# Side-chain replacements in a nanobody directed at a phage portal protein

The starting design was a 118-residue nanobody modelled against a phage portal protein from Sulfobacillus, possibly a single domain of it. All structures were computed, and changes in binding reflect how a prediction model rated each interface, not measurements.

Target sequence: MEFKDHGLALRPVRIDDGSILYKILAYAHEVYRRCMRGELSYARKMIIGLAEYAVEGWHMEAGRLPEGSKAEGGRTVLDPWQLNMLDAWNPCGDAKAVLGTMTGMVPELSRLNIELSKITGCDPKTETWQRAWELVI

Starting nanobody: QVQLVETGGGLVQAGGSLRLSCATSGFTVRPLIMGWYRQAPGKERELVASIAIRGIIIYADSVKGRFTISRDNAKNTISLEMNSLKPDDTAVYYCNIFQITPNAEENWGQGTQVTVSS

This is the structural model for those sequences.
């Protein structure tokens, strides 16, 4: 899956109050709801959104400035393992395949939630994170 | 603490079948995702199949149609039925669970050898 720069660029997500956690979970819930309703085009857009949060998380983990590196901080500065993950997160197919793609993203999104929480001093709310994912995978 | 015990590995001829099983215990929250990975000599560990708590399944392309993963949440076990085995399936197979804890730990079994002779 290729990330697209729409001129709006991937916006930095503030983590200082835990807002990335709720945005990721909201996107995940939307993927689930859209899949259950057969609205796969919208579900795939939400998968792309989750992948964009992962990319932003990788930049923050590496100490790169989100605003100053929006376009240049995209695919060209990622490590091979990160590029391989993006390529694997391909939401093609039916509702089960889209939900399978999201399921495959959960470990890395969870690792990032914990690591970014350490960096920003926020509570990762791991019980909330676990319970929210239990509802949709 | 968390314990993962694989069984069912062994030697089988090409075209044969095996059933792997993994008993899991000791976790404080029910695992979100459970799965099988494999590592052949000189290769990186790769996902074979995984199954999420509500039944969403992922298979590696190389095993689709030949392998079937299943999960028993009441017994905290997962199984991998492997049919039409090929020499390329030869590897150590590892059971894995993923759960969200403050330590961000994945938990792995010790592995079971599967050897497919031609």

Residues are numbered sequentially along each chain, without an antibody numbering scheme. The nanobody lay across a largely helical surface near the target's C-terminus. In CDR1, R30 made a backbone hydrogen bond to target Q130, while L32 and I33 rested on the helices. CDR2 gathered around the target's last residue, I137, and reached target L99, G100 and T103. CDR3 covered target P107, S110, I114, T126, W129 and Q130.

Each round made replacements in the template, the best design so far, and was judged against it. Replacements always refer to the nanobody.

## Round 1: A52M

A52 in CDR2 lay against target I137. Methionine caused a large predicted loss, and the template was kept. The model could not place the variant reliably, perhaps because the longer side chain crowded the target's terminus.

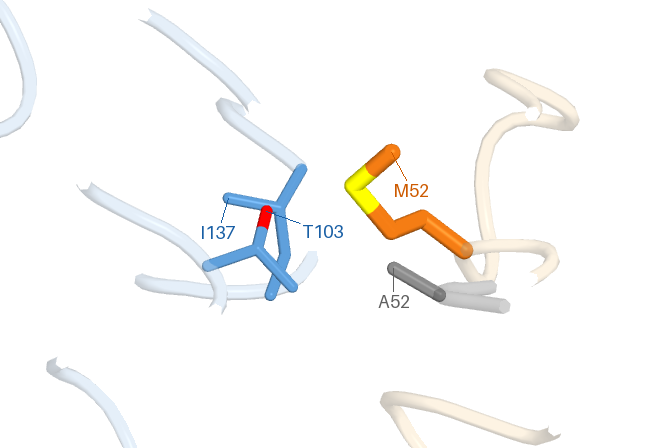
A52M beside target T103 and I137, with the old side chain gray, the new one orange and target residues blue. The close-ups each come from a single predicted structure, whose polar contacts are dashed; a bond that most other predictions lack is treated as absent in the text.

## Round 2: I100L

I100 in CDR3 contacted target S110, T126, W129 and Q130, with a backbone hydrogen bond to the last. Leucine scored far below the template and was dropped. No dependable binding mode emerged. Since the two residues are isomers, shape may have mattered more than hydrophobicity.

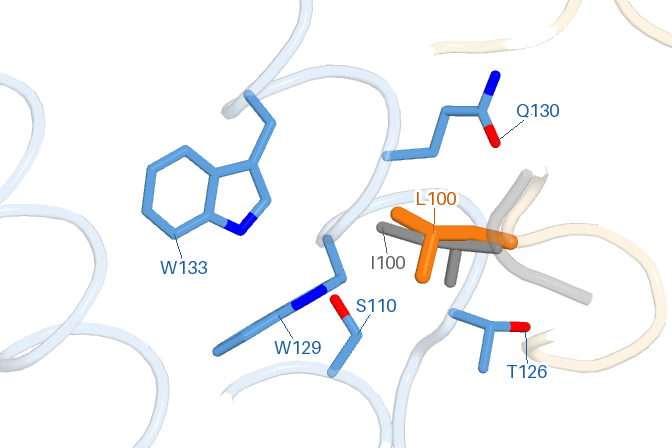
I100L among target S110, T126, W129, Q130 and W133.

## Round 3: R54K

R54 in CDR2 lay along target L135, V136 and I137, sharing a main-chain hydrogen bond with I137. Lysine was predicted to be tolerated, without displacing the template. All these contacts survived, suggesting that another long, flexible, positive side chain could serve.

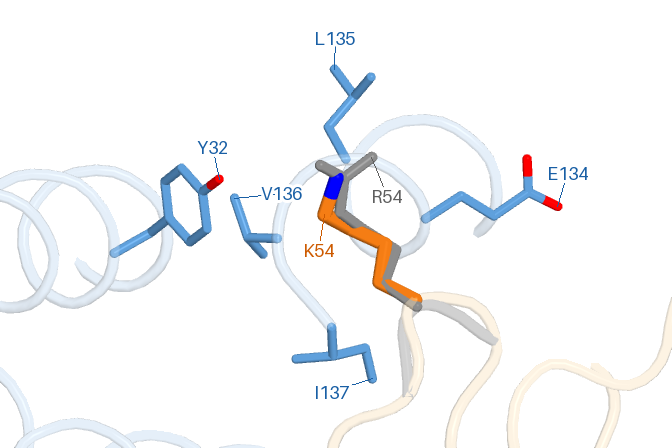
R54K with target Y32 and E134 to I137.

## Round 4: I33V

I33 in CDR1 touched target T103, P107 and I137. Valine was expected to reduce affinity sharply and was discarded. The complex became too uncertain to interpret, although losing a methyl group could have left a gap between these residues.

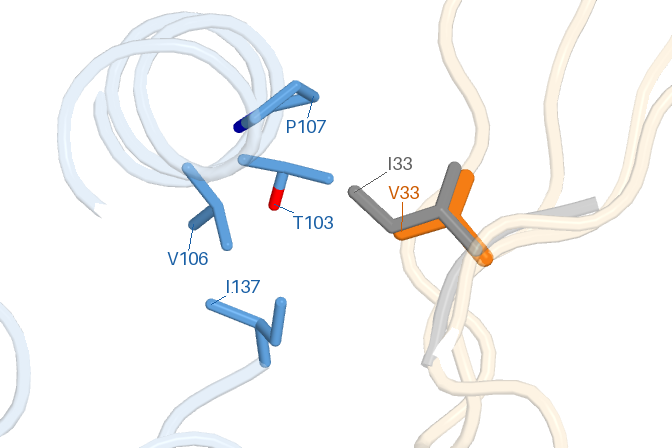
I33V facing target T103, V106, P107 and I137.

## Round 5: P102E

P102 in CDR3 only grazed target I114 and T126. With glutamate, predicted binding was stronger, and this variant became the template. E102 remained just as peripheral, but in CDR2, I53 gained contact with target I137, and R54 reached target E134 and hydrogen-bonded to target Y32. Removing proline's backbone constraint may have let the nanobody settle differently.

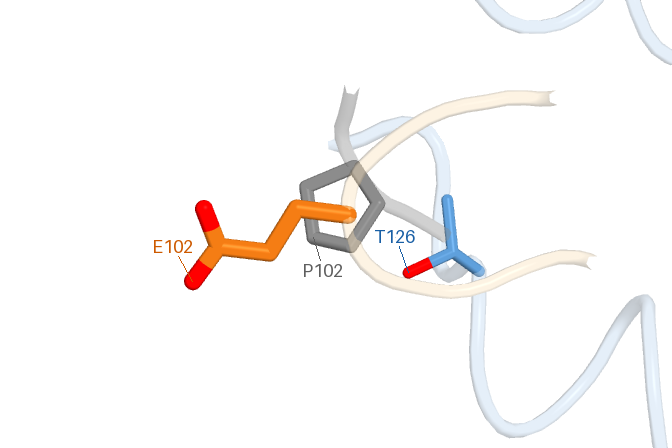
P102E near target T126.

## Round 6: I33F and A104L

I33 now rested on target T103 and P107, and A104 in CDR3 on target S110. Enlarging both was predicted to be very damaging, so neither replacement was kept. F33 added target V106 and I137, and L104 added target R111 and I114. However, nanobody L32, I58 and F98 lost target W133, G100 and S110, respectively. The combined bulk may have propped the surfaces apart.

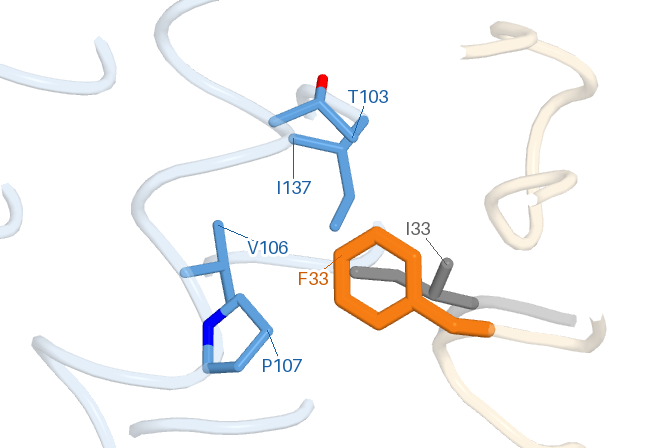
I33F with target T103, V106, P107 and I137.

## Round 7: A52M

Methionine was tried on the current template, where A52 still met target I137. It scored far below alanine and was set aside. This time a pose was obtained: M52 reached target T103 as well as I137, while nanobody I56 lost I137 and I58 lost T103. The long side chain apparently gained contact at its neighbours' expense.

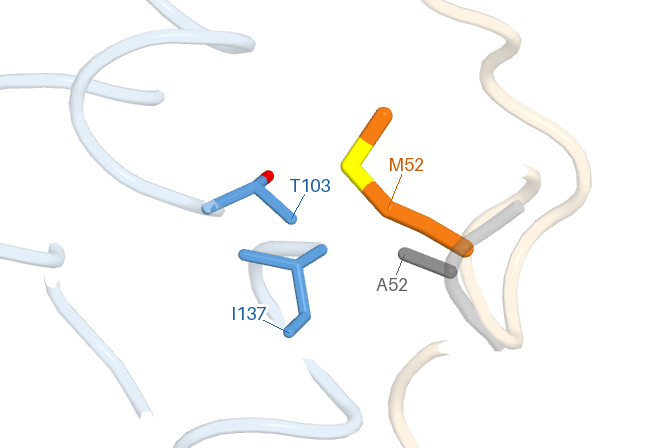
A52M next to target T103 and I137.

## Round 8: L32K

L32 in CDR1 lay on target Q130, W133 and E134. Lysine gave much weaker predicted binding and was rejected. The model found no convincing arrangement. Despite the nearby glutamate, a charge probably suited the tryptophan surface less than leucine did.

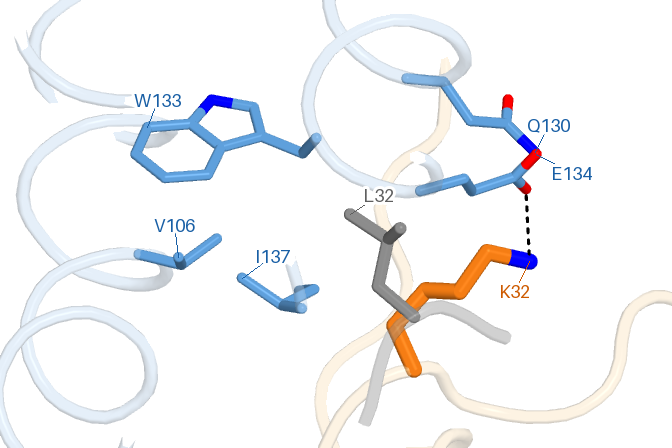
L32K among target V106, Q130, W133, E134 and I137.

## Round 9: V29T and A52T

V29 in CDR1 had no consistent target contact, while A52 touched target I137. The two threonines brought a predicted loss, leaving the template unchanged. T29 brushed target Q130, and T52 added contact with target T103 and a hydrogen bond to the I137 backbone. Nanobody A104 gained target R111, but I53 lost target I137. Crowding at position 52 was again plausible, though the replacements were not separated.

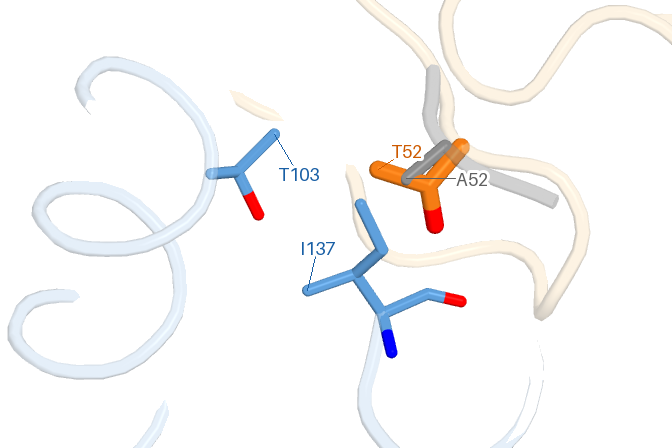
A52T alongside target T103 and I137.

## Round 10: G55S and N103T

G55 in CDR2 skimmed target I137, and N103 in CDR3 skimmed target I114 and K118. The pair was expected to reduce affinity and was not retained. Serine stayed near target I137, threonine kept only the marginal I114 contact, and nanobody R54 lost its hydrogen bond to target Y32. Losing the flexible glycine beside R54 might explain this, but either replacement could have been responsible.

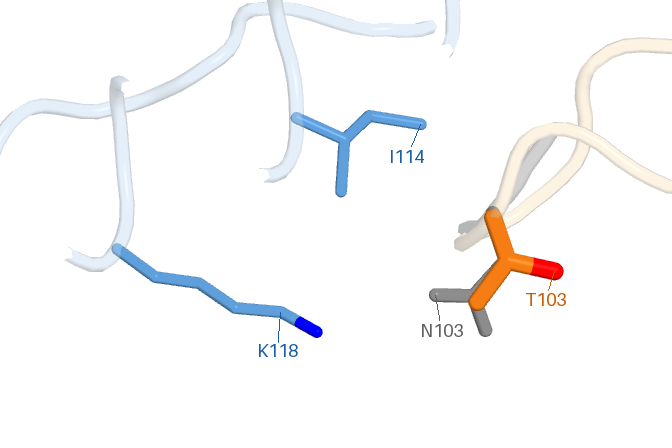
N103T near target I114 and K118.

## Round 11: I53V and Q99R

I53 in CDR2 contacted target E134 and I137, while Q99 in CDR3 scarcely reached target Q130. Together the replacements were predicted to be advantageous, and both entered the template. V53 kept only target E134, and R99 remained marginal. These contacts did not explain the gain, which could not be assigned to either replacement.

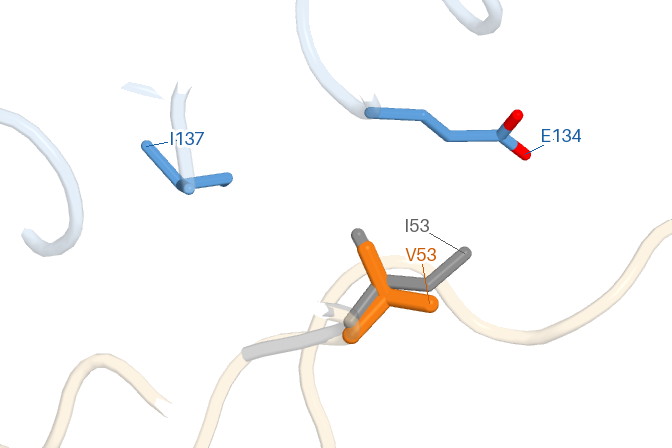
I53V beside target E134 and I137.

## Round 12: R54Y and I100L

R54 ran along target E134 to I137, hydrogen-bonding to the backbones of L135 and I137, while I100 sat among target S110, T126, W129 and Q130. The double variant scored far below the template and was abandoned. Its placement was unreliable. Leucine alone had already caused a large predicted loss, so tyrosine's part remained unknown.

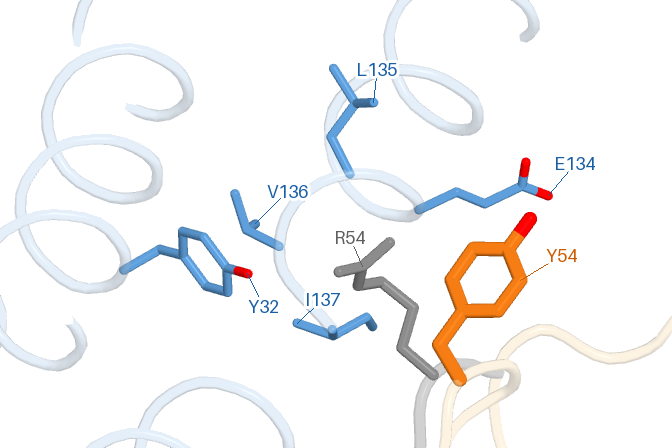
R54Y with target Y32 and E134 to I137.

## Round 13: V29I and R54H

V29 by now rested on target Q130, and R54 still followed the target's last four residues. Predicted binding was much weaker with isoleucine and histidine, and neither was adopted. I29 retained its contact. H54 kept target I137 and hydrogen-bonded to the E134 backbone, but lost L135 and V136, while nanobody V53 lost target E134. Histidine's shorter reach was a likely cause, although it was not tested alone.

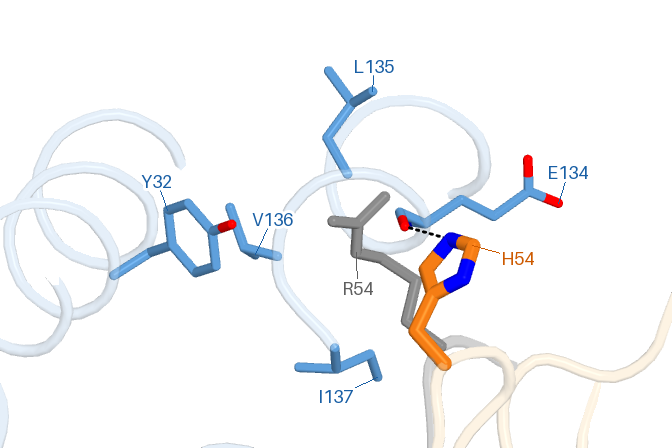
R54H against target Y32 and E134 to I137.

## Round 14: E106M

E106 in CDR3 made no lasting contact with the target. Methionine was expected to enhance affinity and was carried forward. M106 settled on target P107, although nanobody L32 lost a contact with target I137. A flexible nonpolar side chain probably suited the proline ring better than a carboxylate did.

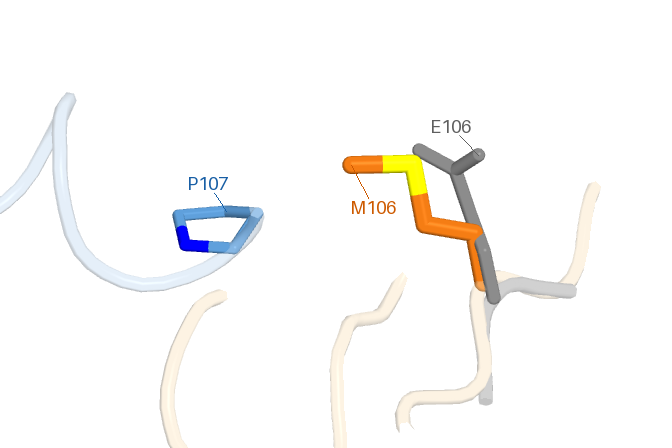
E106M beside target P107.

## Round 15: F98K

F98 in CDR3 covered target P107 and S110. Lysine scored below the template, so phenylalanine stayed. K98 held P107 but lost S110, and nanobody M106 also left P107. The phenyl ring may have supported a small nonpolar cluster that lysine could not maintain.

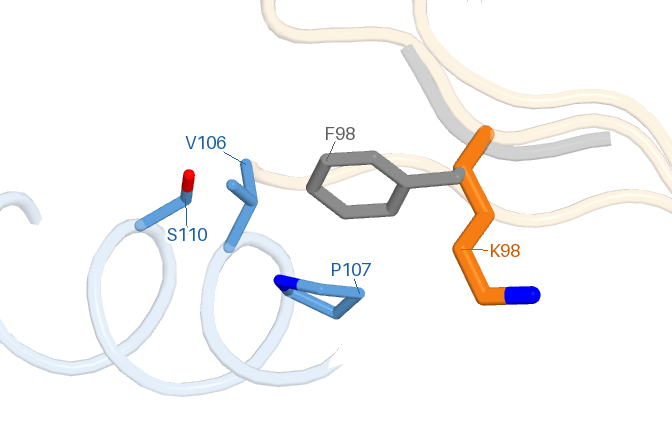
F98K facing target V106, P107 and S110.

## Round 16: R99P

R99 only brushed target Q130. Proline produced a large predicted loss and was discarded. P99 had no stable contact, nanobody I100 lost target S110, and nanobody T101 lost its backbone hydrogen bond to target T126. Proline probably distorted the loop that presented these neighbours.

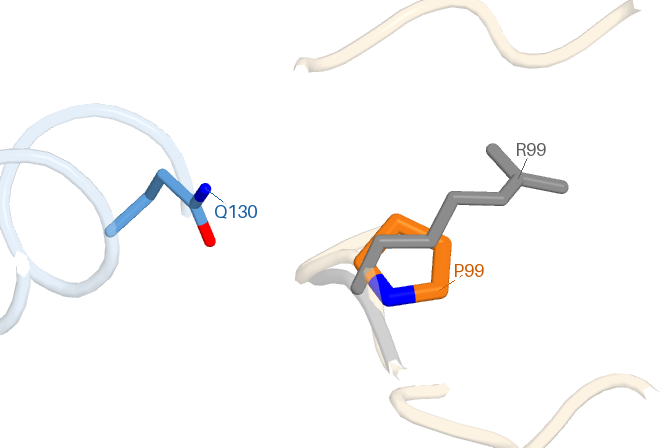
R99P near target Q130.

## Round 17: I100N

I100 still bridged target S110, T126, W129 and Q130. Asparagine was predicted to be damaging and was not kept. N100 touched target W129 and hydrogen-bonded to the T126 backbone, but gave up S110 and Q130, while nanobody T101 lost its bond to T126. The new polar contact seemingly could not compensate for isoleucine's fit.

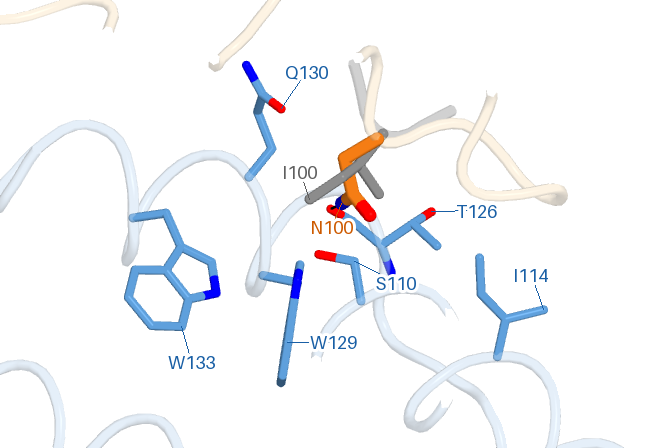
I100N among target S110, I114, T126, W129, Q130 and W133.

## Round 18: F98Y and I100L

F98 lay on target P107 and S110, and I100 spanned target S110, T126, W129 and Q130. Predicted binding was weaker with both replaced, and the template stood. Y98 lost S110 and L100 lost T126, while nanobody A104 and M106 lost target S110 and P107, respectively. Leucine could evidently be accommodated here, but the two small changes in shape together appeared to loosen CDR3.

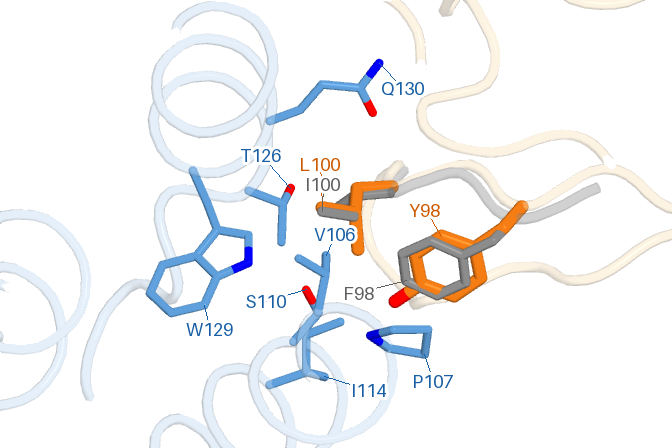
F98Y and I100L with target V106, P107, S110, I114, T126, W129 and Q130.

## The final design

The best design arose in round 14 and carried I53V, Q99R, P102E and E106M. It scored far above the starting nanobody, with a confidently predicted interface.

Final nanobody: QVQLVETGGGLVQAGGSLRLSCATSGFTVRPLIMGWYRQAPGKERELVASIAVRGIIIYADSVKGRFTISRDNAKNTISLEMNSLKPDDTAVYYCNIFRITENAEMNWGQGTQVTVSS

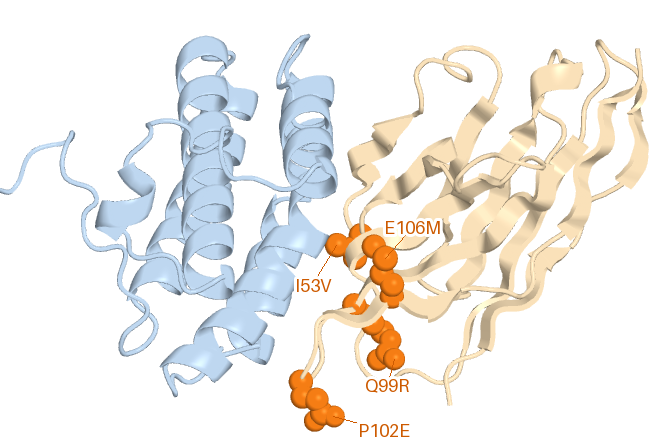
The final complex, with the target pale blue, the nanobody pale orange and side chains differing from the start as orange spheres.

## What the target wants from a binder

The predictions favored a closely fitted, mostly nonpolar core: nanobody L32 on target W133, I33 between target T103, P107 and I137, F98 and M106 on target P107, and I100 against target W129. At the target's terminus, they favored a small alanine at nanobody position 52 and a long, positive arginine or lysine at 54, with nanobody I56 and I58 covering target L99, G100 and T103. Backbone hydrogen bonds from nanobody R30, R54, I100 and T101 to target Q130, I137 and T126 completed the interface.

The predicted gains came from the margins, at nanobody positions 102 and 106 and the pair 53 and 99. The predictions argued against lysine at 32 or 98, added bulk at 52, proline at 99, and even conservative replacements of I33 or I100. Extra contacts at one position were a poor guide when neighbouring residues lost theirs.